Fitting an antibody Fv to ribosomal protein S24e

The starting design is an antibody Fv that sits across the β-strands of the archaeal 30S ribosomal protein S24e, with its heavy chain (HC) at one side and its light chain (LC) at the other. All the structures and effects on binding described here come from computer prediction, with nothing measured in a lab.

The target sequence is: MNIKILEEVESKLLGIKRLVLEVDHANSATPKREDIKNHIVKKYSVESNLVAVRNIFTNFGMNTSKVIVNIYNNEKDLKFLEPPKGKKVEAKKAA

The starting Fv is: VH: QVQLQHSGGGLEQPGGSLRISCAASGFSVGTASMSWVRQAPGKGLQWVSTIYGSDGSTHYADSVRGRFTVSRDTSKNMVYLQMNSLRVEDTALYYCVKLELFSTFWGQGTLVTVSS VL: DIQMTQSPATLSVSPGETVTLSCRASQSVYMFLAWYRHKAGQAPMILVSGGSNRASGAPARFSGSGYGTEFTLTITSLQSEDFAVYYCLQQFNLPYTFGQGTKVEVK

A model of the two together, with the target as the first chain:
Amino acid sequence: MNIKILEEVESKLLGIKRLVLEVDHANSATPKREDIKNHIVKKYSVESNLVAVRNIFTNFGMNTSKVIVNIYNNEKDLKFLEPPKGKKVEAKKAA
Amino acid sequence: QVQLQHSGGGLEQPGGSLRISCAASGFSVGTASMSWVRQAPGKGLQWVSTIYGSDGSTHYADSVRGRFTVSRDTSKNMVYLQMNSLRVEDTALYYCVKLELFSTFWGQGTLVTVSS
Amino acid sequence: DIQMTQSPATLSVSPGETVTLSCRASQSVYMFLAWYRHKAGQAPMILVSGGSNRASGAPARFSGSGYGTEFTLTITSLQSEDFAVYYCLQQFNLPYTFGQGTKVEVK
């Protein structure tokens, strides 16, 4: 699994850093969110509870995926905007 | 504030070479995906080339592959397009673009004319 | 390569009208679609990114919708500066590809 950061942009309005990744998973299954999160935690030296893997968009014809990741400034904002697995949480913060 | 300032451009003969440049401010070209997009007279927009900030990898449209080279100088915050073996169909207004899903900025373009 | 097909090719309308432009992708581009307004002699102006997110600096009269292969741009209450060519762009796969454009012209 090879991860390339295509885009990195800060949204001051939302207090987040947004990443667009390209993951080359060469004949492997679509990458797991935890593996992507661990890579970002290591690369950016951030706490894992501030990293959210939002979307994985698979390009089946090319064994690649585009992935959107948000890095939050604090866990409160992450929990508000990123509902826990298995629970539905209404997001109230919008740009 | 983000700015993209073009330089270079002009008239060349078929088979000639030209380098066009784009000076960036307000962000680092070393971390951004920078693209060249062109518009030939009377035509739509065409993607030409991209250099990714993350690893400096380069990508080209088939129509220019092997003839054009995109590069950057991160210390000067510059992006370049070296155009070799120019053809009449390369005549276009060339835009330098920070072309990203969440962040997009266009320069004003520079004209390249290839004619006998 | 992903082909982007825009319709209509040309639209003749009056100021103040509401119009809807279409963009179709030959395969799913998910939400990786942008809309541009392009006036001759100026750089293209981004209006919508990510399929439906109005770009910073784009007037509120522009809205995008769609996901996958079908996308629309709606312009409410056309202004004089809106008589221009509009392009969609997919940014999912290289080569990145634009639609052929829709020309919006004054009736």
């Amino acid at each position: 699994m090879n991860i390339k950061i295509l885009e990195e942009v800060e949204s001051k309005l939302l207090g987040i850093k947004r990443l667009v990744l390209e993951v080359d998973h060469a004949n492997s299954a679509t990458p797991k969110r935890e593996d992507i999160k661990n890579h970002i935690v290591k690369k950016y030296s951030v706490e894992s509870n501030l990293v959210a893997v939002r979307n994985i968009f698979t390009n089946f014809g090319m064994n690649t995926s585009k992935v959107i990741v948000n890095i939050y400034n604090n866990e409160k904002d992450l929990k508000f905007l990123e509902p826990p697995k298995g629970k539905k949480v209404e997001a109230k913060k919008a740009a | 504030q983000v700015q993209l300032q073009h330089s270079g451009g002009g008239l060349e003969q078929p088979g000639g070479s030209l380098r066009i440049s784009c000076a960036a401010s307000g962000f680092s070209v070393g971390t951004a995906s920078m693209s060249w997009v062109r518009q030939a007279p009377g035509k739509g927009l065409q993607w030409v080339s991209t250099i990714y900030g993350s690893d400096g990898s380069t990508h080209y449209a088939d129509s220019v592959r092997g003839r054009f080279t995109v590069s950057r100088d991160t210390s000067k915050n510059m992006v370049y397009l070296q155009m070799n073996s120019l053809r009449v169909e390369d005549t276009a207004l060339y835009y330098c673009v920070k072309l990203e899903l969440f962040s997009t900025f266009w320069g004003q373009g520079t004209l390249v004319t290839v004619s006998s | 390569d992903i082909q982007m097909t825009q319709s209509p090719a040309t639209l003749s309308v009056s100021p103040g009208e509401t119009v809807t432009l279409s963009c179709r992708a030959s395969q799913s581009v998910y939400m990786f679609l942008a809309w541009y307004r392009h006036k001759a002699g100026q750089a293209p102006m981004i209006l919508v990114s990510g399929g439906s997110n109005r770009a910073s600096g784009a007037p509120a009269r522009f809205s995008g919708s769609g996901y996958g292969t079908e996308f629309t741009l709606t312009i409410t209450s056309l202004q004089s500066e809106d008589f221009a060519v509009y392009y969609c762009l997919q940014q999912f796969n290289l080569p990145y590809t634009f639609g052929q454009g829709t020309k919006v012209e004054v009736k």

Numbering runs sequentially along each chain. Binder residues carry the prefix HC or LC, and residues without one belong to the target.

In CDR-H1 and CDR-H2, HC S33 and HC S54 hydrogen bond to the backbone of L6 and I5, respectively. HC Y52 rests on L6, while HC D55 and HC S57 meet K4. In CDR-H3, HC E100 lies beside E7, and HC L101 and HC F102 reach a patch formed by R18, V20 and I68. Across the interface, LC Y30, LC M31 and LC F32 of CDR-L1 gather around F57, and LC F92 and LC N93 of CDR-L3 cover N59 and K66. Each mutant is compared with the parent sequence, meaning the top-ranked design at that point.

What does proline do in CDR-L1? LC F32P is predicted to be strongly deleterious. The phenylalanine lies against both F57 and K66, whereas the mutant cannot be placed on the target with any confidence. Proline removes the aromatic ring and also restricts the loop's backbone, and either could be responsible. The starting design remains the parent.

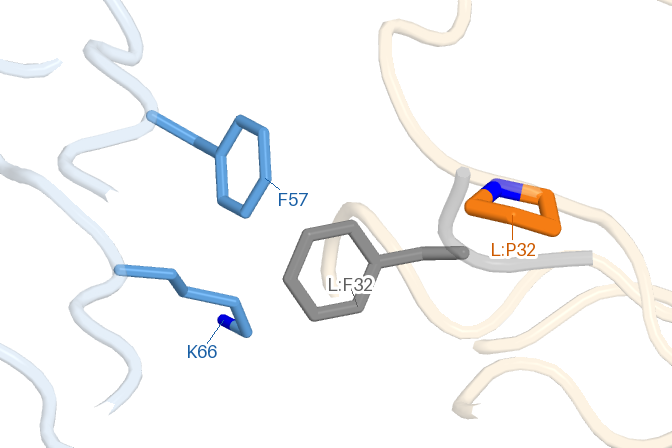
LC F32P is laid onto the earlier design's pose beside target F57 and K66, with the old side chain in gray, the new one in orange and the target's residues in blue. Dashes in these pictures mark polar contacts in a single prediction; some don't hold up in repeat predictions, and the text doesn't count them.

How does leucine compare with serine in CDR-H1? HC S33L ranks higher. The serine's hydrogen bond to the L6 backbone goes, and the leucine only grazes L6 and E7, while HC Y52 picks up a contact with K4. Such light contact does not fully explain the gain, though a moderately sized nonpolar side chain may be a better neighbor for L6 than a hydroxyl. This mutant becomes the parent sequence.

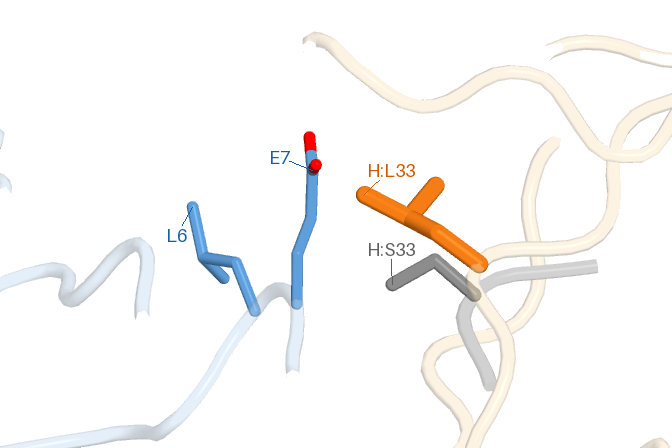
HC S33L is shown with target L6 and E7.

What about tyrosine at the same position? HC L33Y is expected to reduce affinity sharply. The ring makes fuller contact with L6 than the leucine does, but HC S54 no longer rests against I5. A plausible reading is that the bulky ring nudges the neighboring loop out of place. The leucine stays.

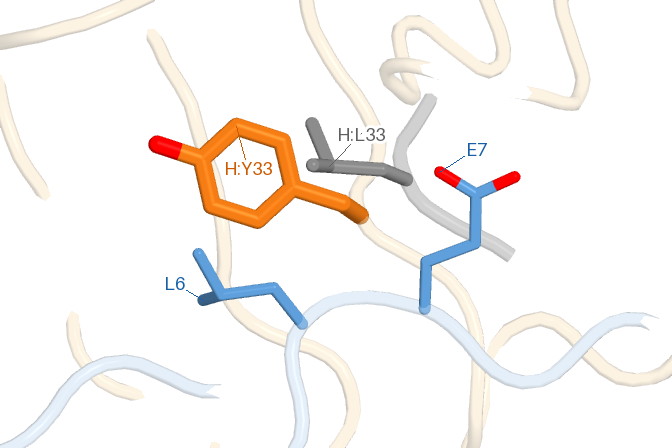
HC L33Y is shown with target L6 and E7.

Does adding a hydroxyl to the CDR-H3 ring matter? HC F102Y is predicted to be neutral. Like phenylalanine, tyrosine makes a backbone hydrogen bond to E7 and lies over R18 and V20, although it loses touch with I68. The shared ring seems to do most of the work, and the parent keeps its phenylalanine.

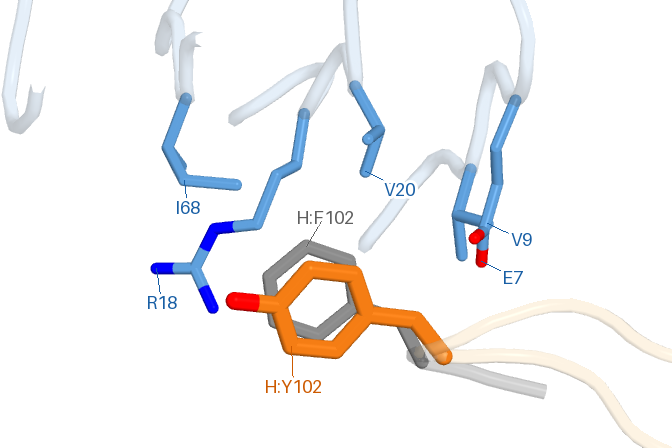
HC F102Y is shown among target E7, V9, R18, V20 and I68.

How does lysine fare in CDR-H2? HC S54K is computed to be highly unfavorable. Serine nestles against I5 and hydrogen bonds to its backbone, but lysine finds no lasting partner, and HC D55 loses its packing against K4. The long side chain is probably a poor substitute for a short hydroxyl at the strand's edge, and its positive charge may be unwelcome near K4. The serine is retained.

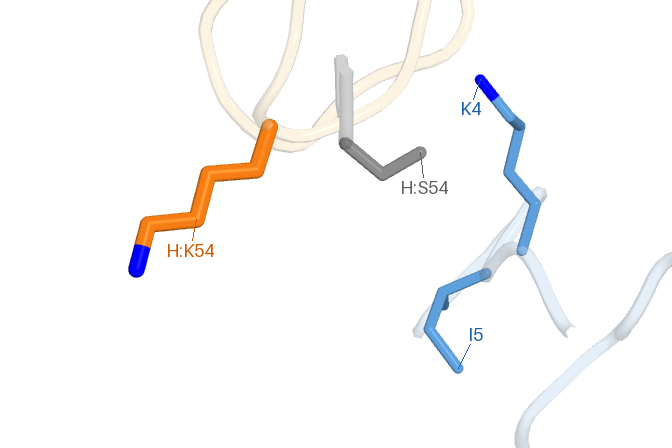
HC S54K is shown with target K4 and I5.

And phenylalanine in place of the CDR-H1 leucine? HC L33F ranks lower, though the drop is less severe than with tyrosine. Once again a ring settles on L6, where leucine only brushes, and once again a contact disappears elsewhere, this time between HC F102 and I68. Together, the variants suggest that this position has room for leucine but takes an aromatic ring only at a cost to its surroundings. The parent is unchanged.

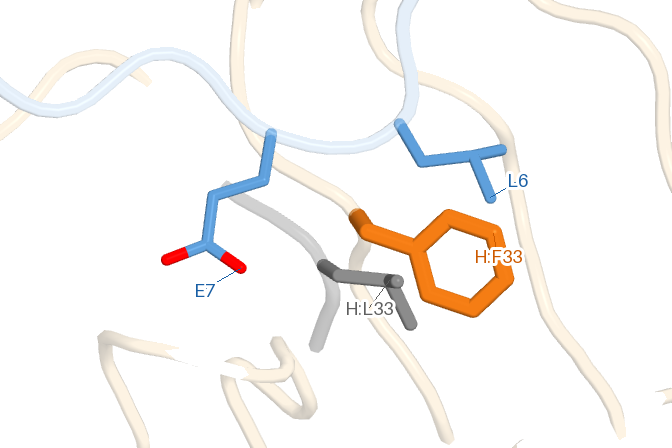
HC L33F is shown with target L6 and E7.

What happens with tryptophan in CDR-L1? LC Y30W ranks about level with the parent. Tyrosine touches F57 and T58 and hydrogen bonds to the T58 backbone. Tryptophan keeps only the F57 contact, while HC Y52 gains one with E22. The hydrogen bond therefore looks dispensable, at least when a large ring still covers F57. The tyrosine stays in the parent.

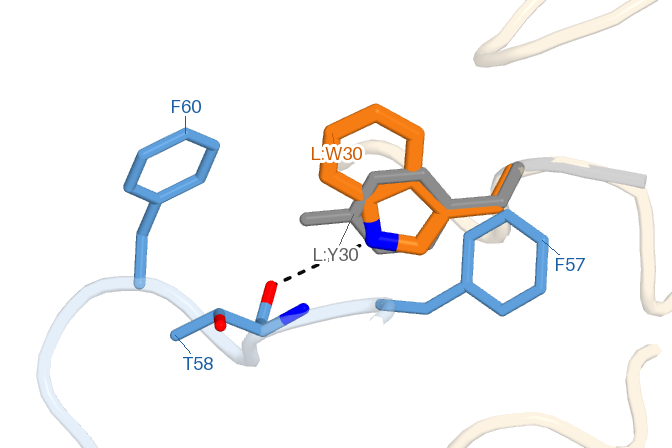
LC Y30W is shown with target F57, T58 and F60.

What does trading an amide for a hydroxyl do in CDR-L3? LC N93S is expected to enhance affinity. Both residues hydrogen bond to N59, so the visible differences lie elsewhere: LC Q91 gains a backbone hydrogen bond to K66, and HC Y52 comes against E22. That second contact also appears in the neutral LC Y30W mutant, so it is unlikely to be the whole explanation. The smaller serine may let CDR-L3 settle closer to the target. It joins HC L33 in the parent sequence.

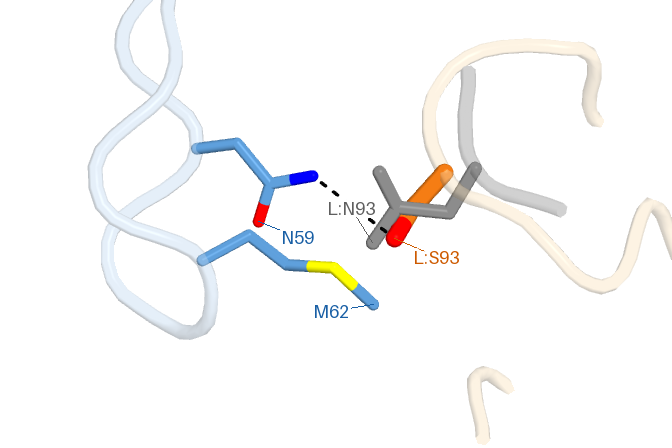
LC N93S is shown with target N59 and M62.

How does threonine behave at the position tested earlier with proline? LC F32T is expected to hurt binding. The phenylalanine's contacts with F57 and K66 vanish, and threonine forms no consistent ones of its own. HC Y52 also loses both its packing and its hydrogen bond with E22. Since threonine lacks proline's backbone constraint and still falls short, the ring itself appears to matter, and it is kept.

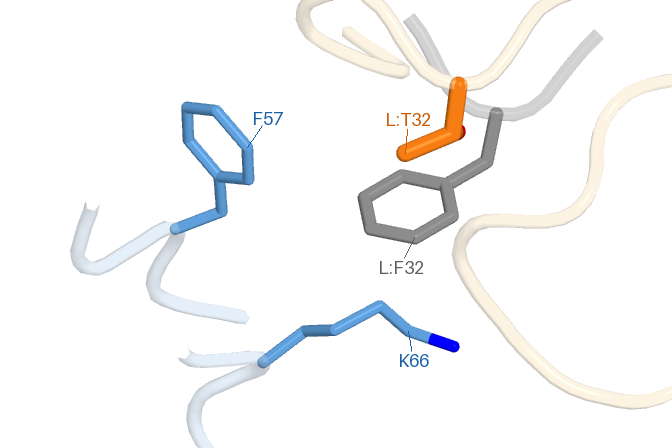
LC F32T is shown with target F57 and K66.

What about threonine in CDR-H3? HC F102T ranks far lower. It makes only glancing contact with E7 and V9, giving up the backbone hydrogen bond and the coverage of R18, V20 and I68. HC D55 loses its salt bridge and packing with K4, and HC Y52 parts from E22. New contacts from HC L101 to E7 and from LC Q27 to N59 do not compensate. With tyrosine tolerated here, the likely requirement is a side chain broad enough to span the patch. The phenylalanine remains.

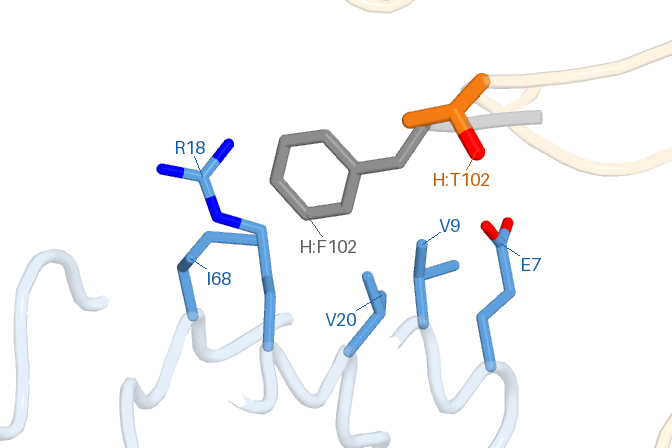
HC F102T is shown among target E7, V9, R18, V20 and I68.

What follows from neutralizing the glutamate in CDR-H3? HC E100Q is computed to be very unfavorable. HC E100 sits against E7, a pairing of like charges that glutamine might seem to relieve. In the model, however, the Fv takes a different pose, with the glutamine against E47. The glutamate may help set the loop's shape or the docking orientation, but the contacts do not show how. It stays in the parent.

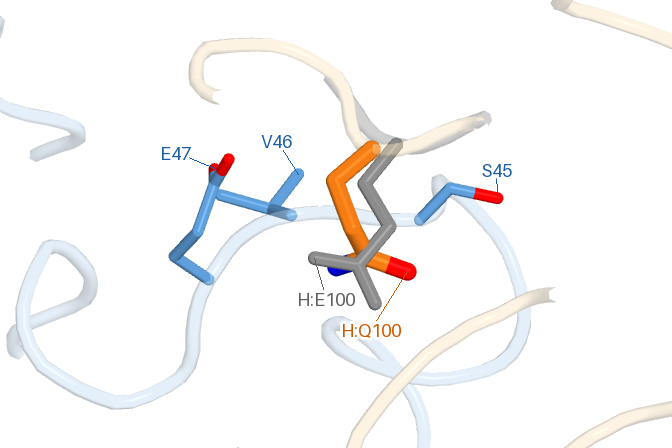
HC E100Q is shown near target S45, V46 and E47, with the old binder laid onto the new pose.

How does aspartate compare with the CDR-L1 tyrosine? LC Y30D is expected to hurt binding badly. Tyrosine leans on F57 and bonds to the T58 backbone, but with aspartate the model finds no reliable binding arrangement. Given that tryptophan is accepted, the likely problem is putting a small, charged group where a ring covers a hydrophobic surface. The substitution is dropped.

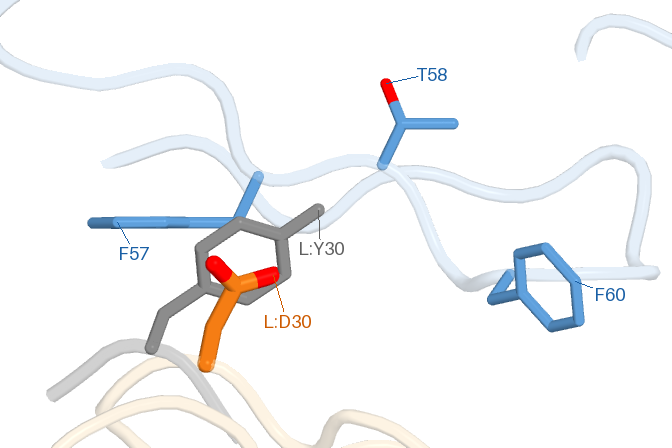
LC Y30D is shown with target F57, T58 and F60.

Does the shape of the neighboring nonpolar side chain matter? LC M31I is predicted to be beneficial. Methionine and isoleucine both rest against F57, so the contacts alone do not explain the difference. Isoleucine is branched and less flexible, and it may offer a hydrophobic surface that costs less to hold in place. It is carried into the parent sequence.

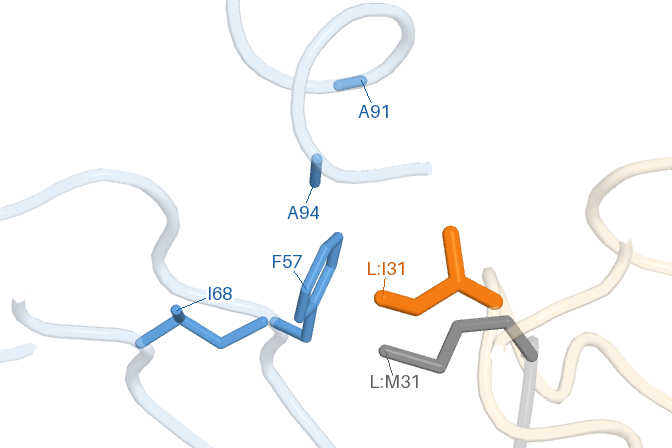
LC M31I is shown with target F57, I68, A91 and A94.

What is the effect of removing the hydroxyl from the CDR-H2 tyrosine? HC Y52F is expected to reduce affinity. In the parent, the tyrosine lies against K4, L6 and E22 and hydrogen bonds to E22. Phenylalanine keeps K4 and L6 but loses E22 altogether, and a hydrogen bond from HC S57 to K4 does not make up for it. The hydroxyl seems to be a useful link to the acidic side chain, and the tyrosine is kept.

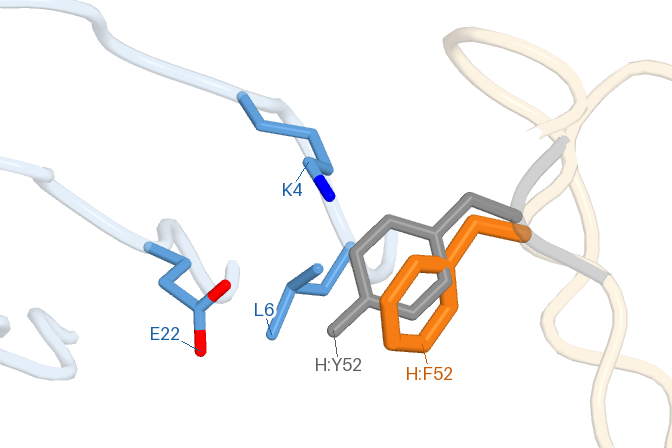
HC Y52F is shown with target K4, L6 and E22.

How does arginine fare in CDR-L3? LC F92R is predicted to be highly deleterious. Phenylalanine touches F57, N59 and K66 and makes a backbone hydrogen bond to K66, while arginine offers just a hydrogen bond to N59. LC S93 loses its own bond to N59 and HC L101 leaves V20, although HC S57 bonds to K4. Losing the ring and placing a positive charge near K66 probably both contribute. The parent stands.

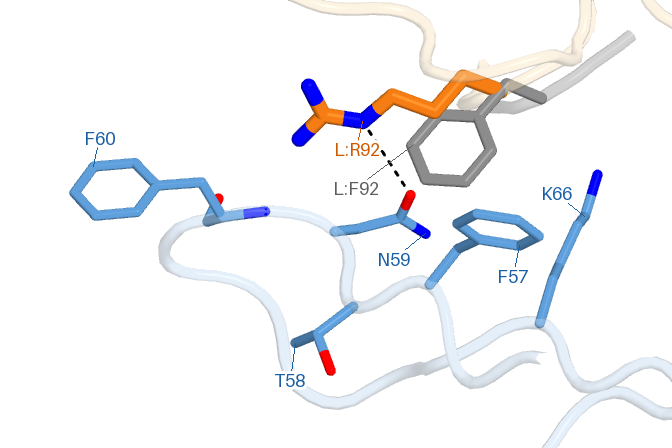
LC F92R is shown among target F57, T58, N59, F60 and K66.

The best design overall combines HC S33L, LC N93S and LC M31I. It ranks far above the starting Fv, and its interface is confidently predicted, with HC L33 now resting against L6.

Its sequence is: VH: QVQLQHSGGGLEQPGGSLRISCAASGFSVGTALMSWVRQAPGKGLQWVSTIYGSDGSTHYADSVRGRFTVSRDTSKNMVYLQMNSLRVEDTALYYCVKLELFSTFWGQGTLVTVSS VL: DIQMTQSPATLSVSPGETVTLSCRASQSVYIFLAWYRHKAGQAPMILVSGGSNRASGAPARFSGSGYGTEFTLTITSLQSEDFAVYYCLQQFSLPYTFGQGTKVEVK

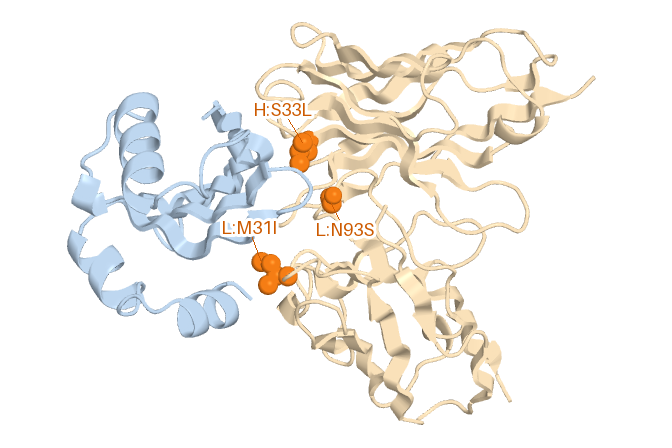
The final complex is shown with the target in pale blue, the binder in pale orange and the side chains that differ from the start as orange spheres.

The predictions favor a binder that covers two patches on this target with aromatic rings. Around F57 and K66, that means phenylalanine at LC 32 and LC 92 and tyrosine or tryptophan at LC 30, supported by isoleucine at LC 31. Over the patch around R18 and V20, it means phenylalanine or tyrosine at HC 102. Small or charged replacements at these ring positions are disfavored wherever they were tried, as is proline at LC 32.

Around those patches, the models prefer well-placed hydroxyls: serine at HC 54 for the I5 backbone, tyrosine at HC 52 for E22, and serine at LC 93 for N59. Beside L6, they favor leucine at HC 33 over serine or an aromatic ring. They also argue against adding positive charge near K4 or K66, and for keeping the glutamate at HC 100 despite its closeness to E7.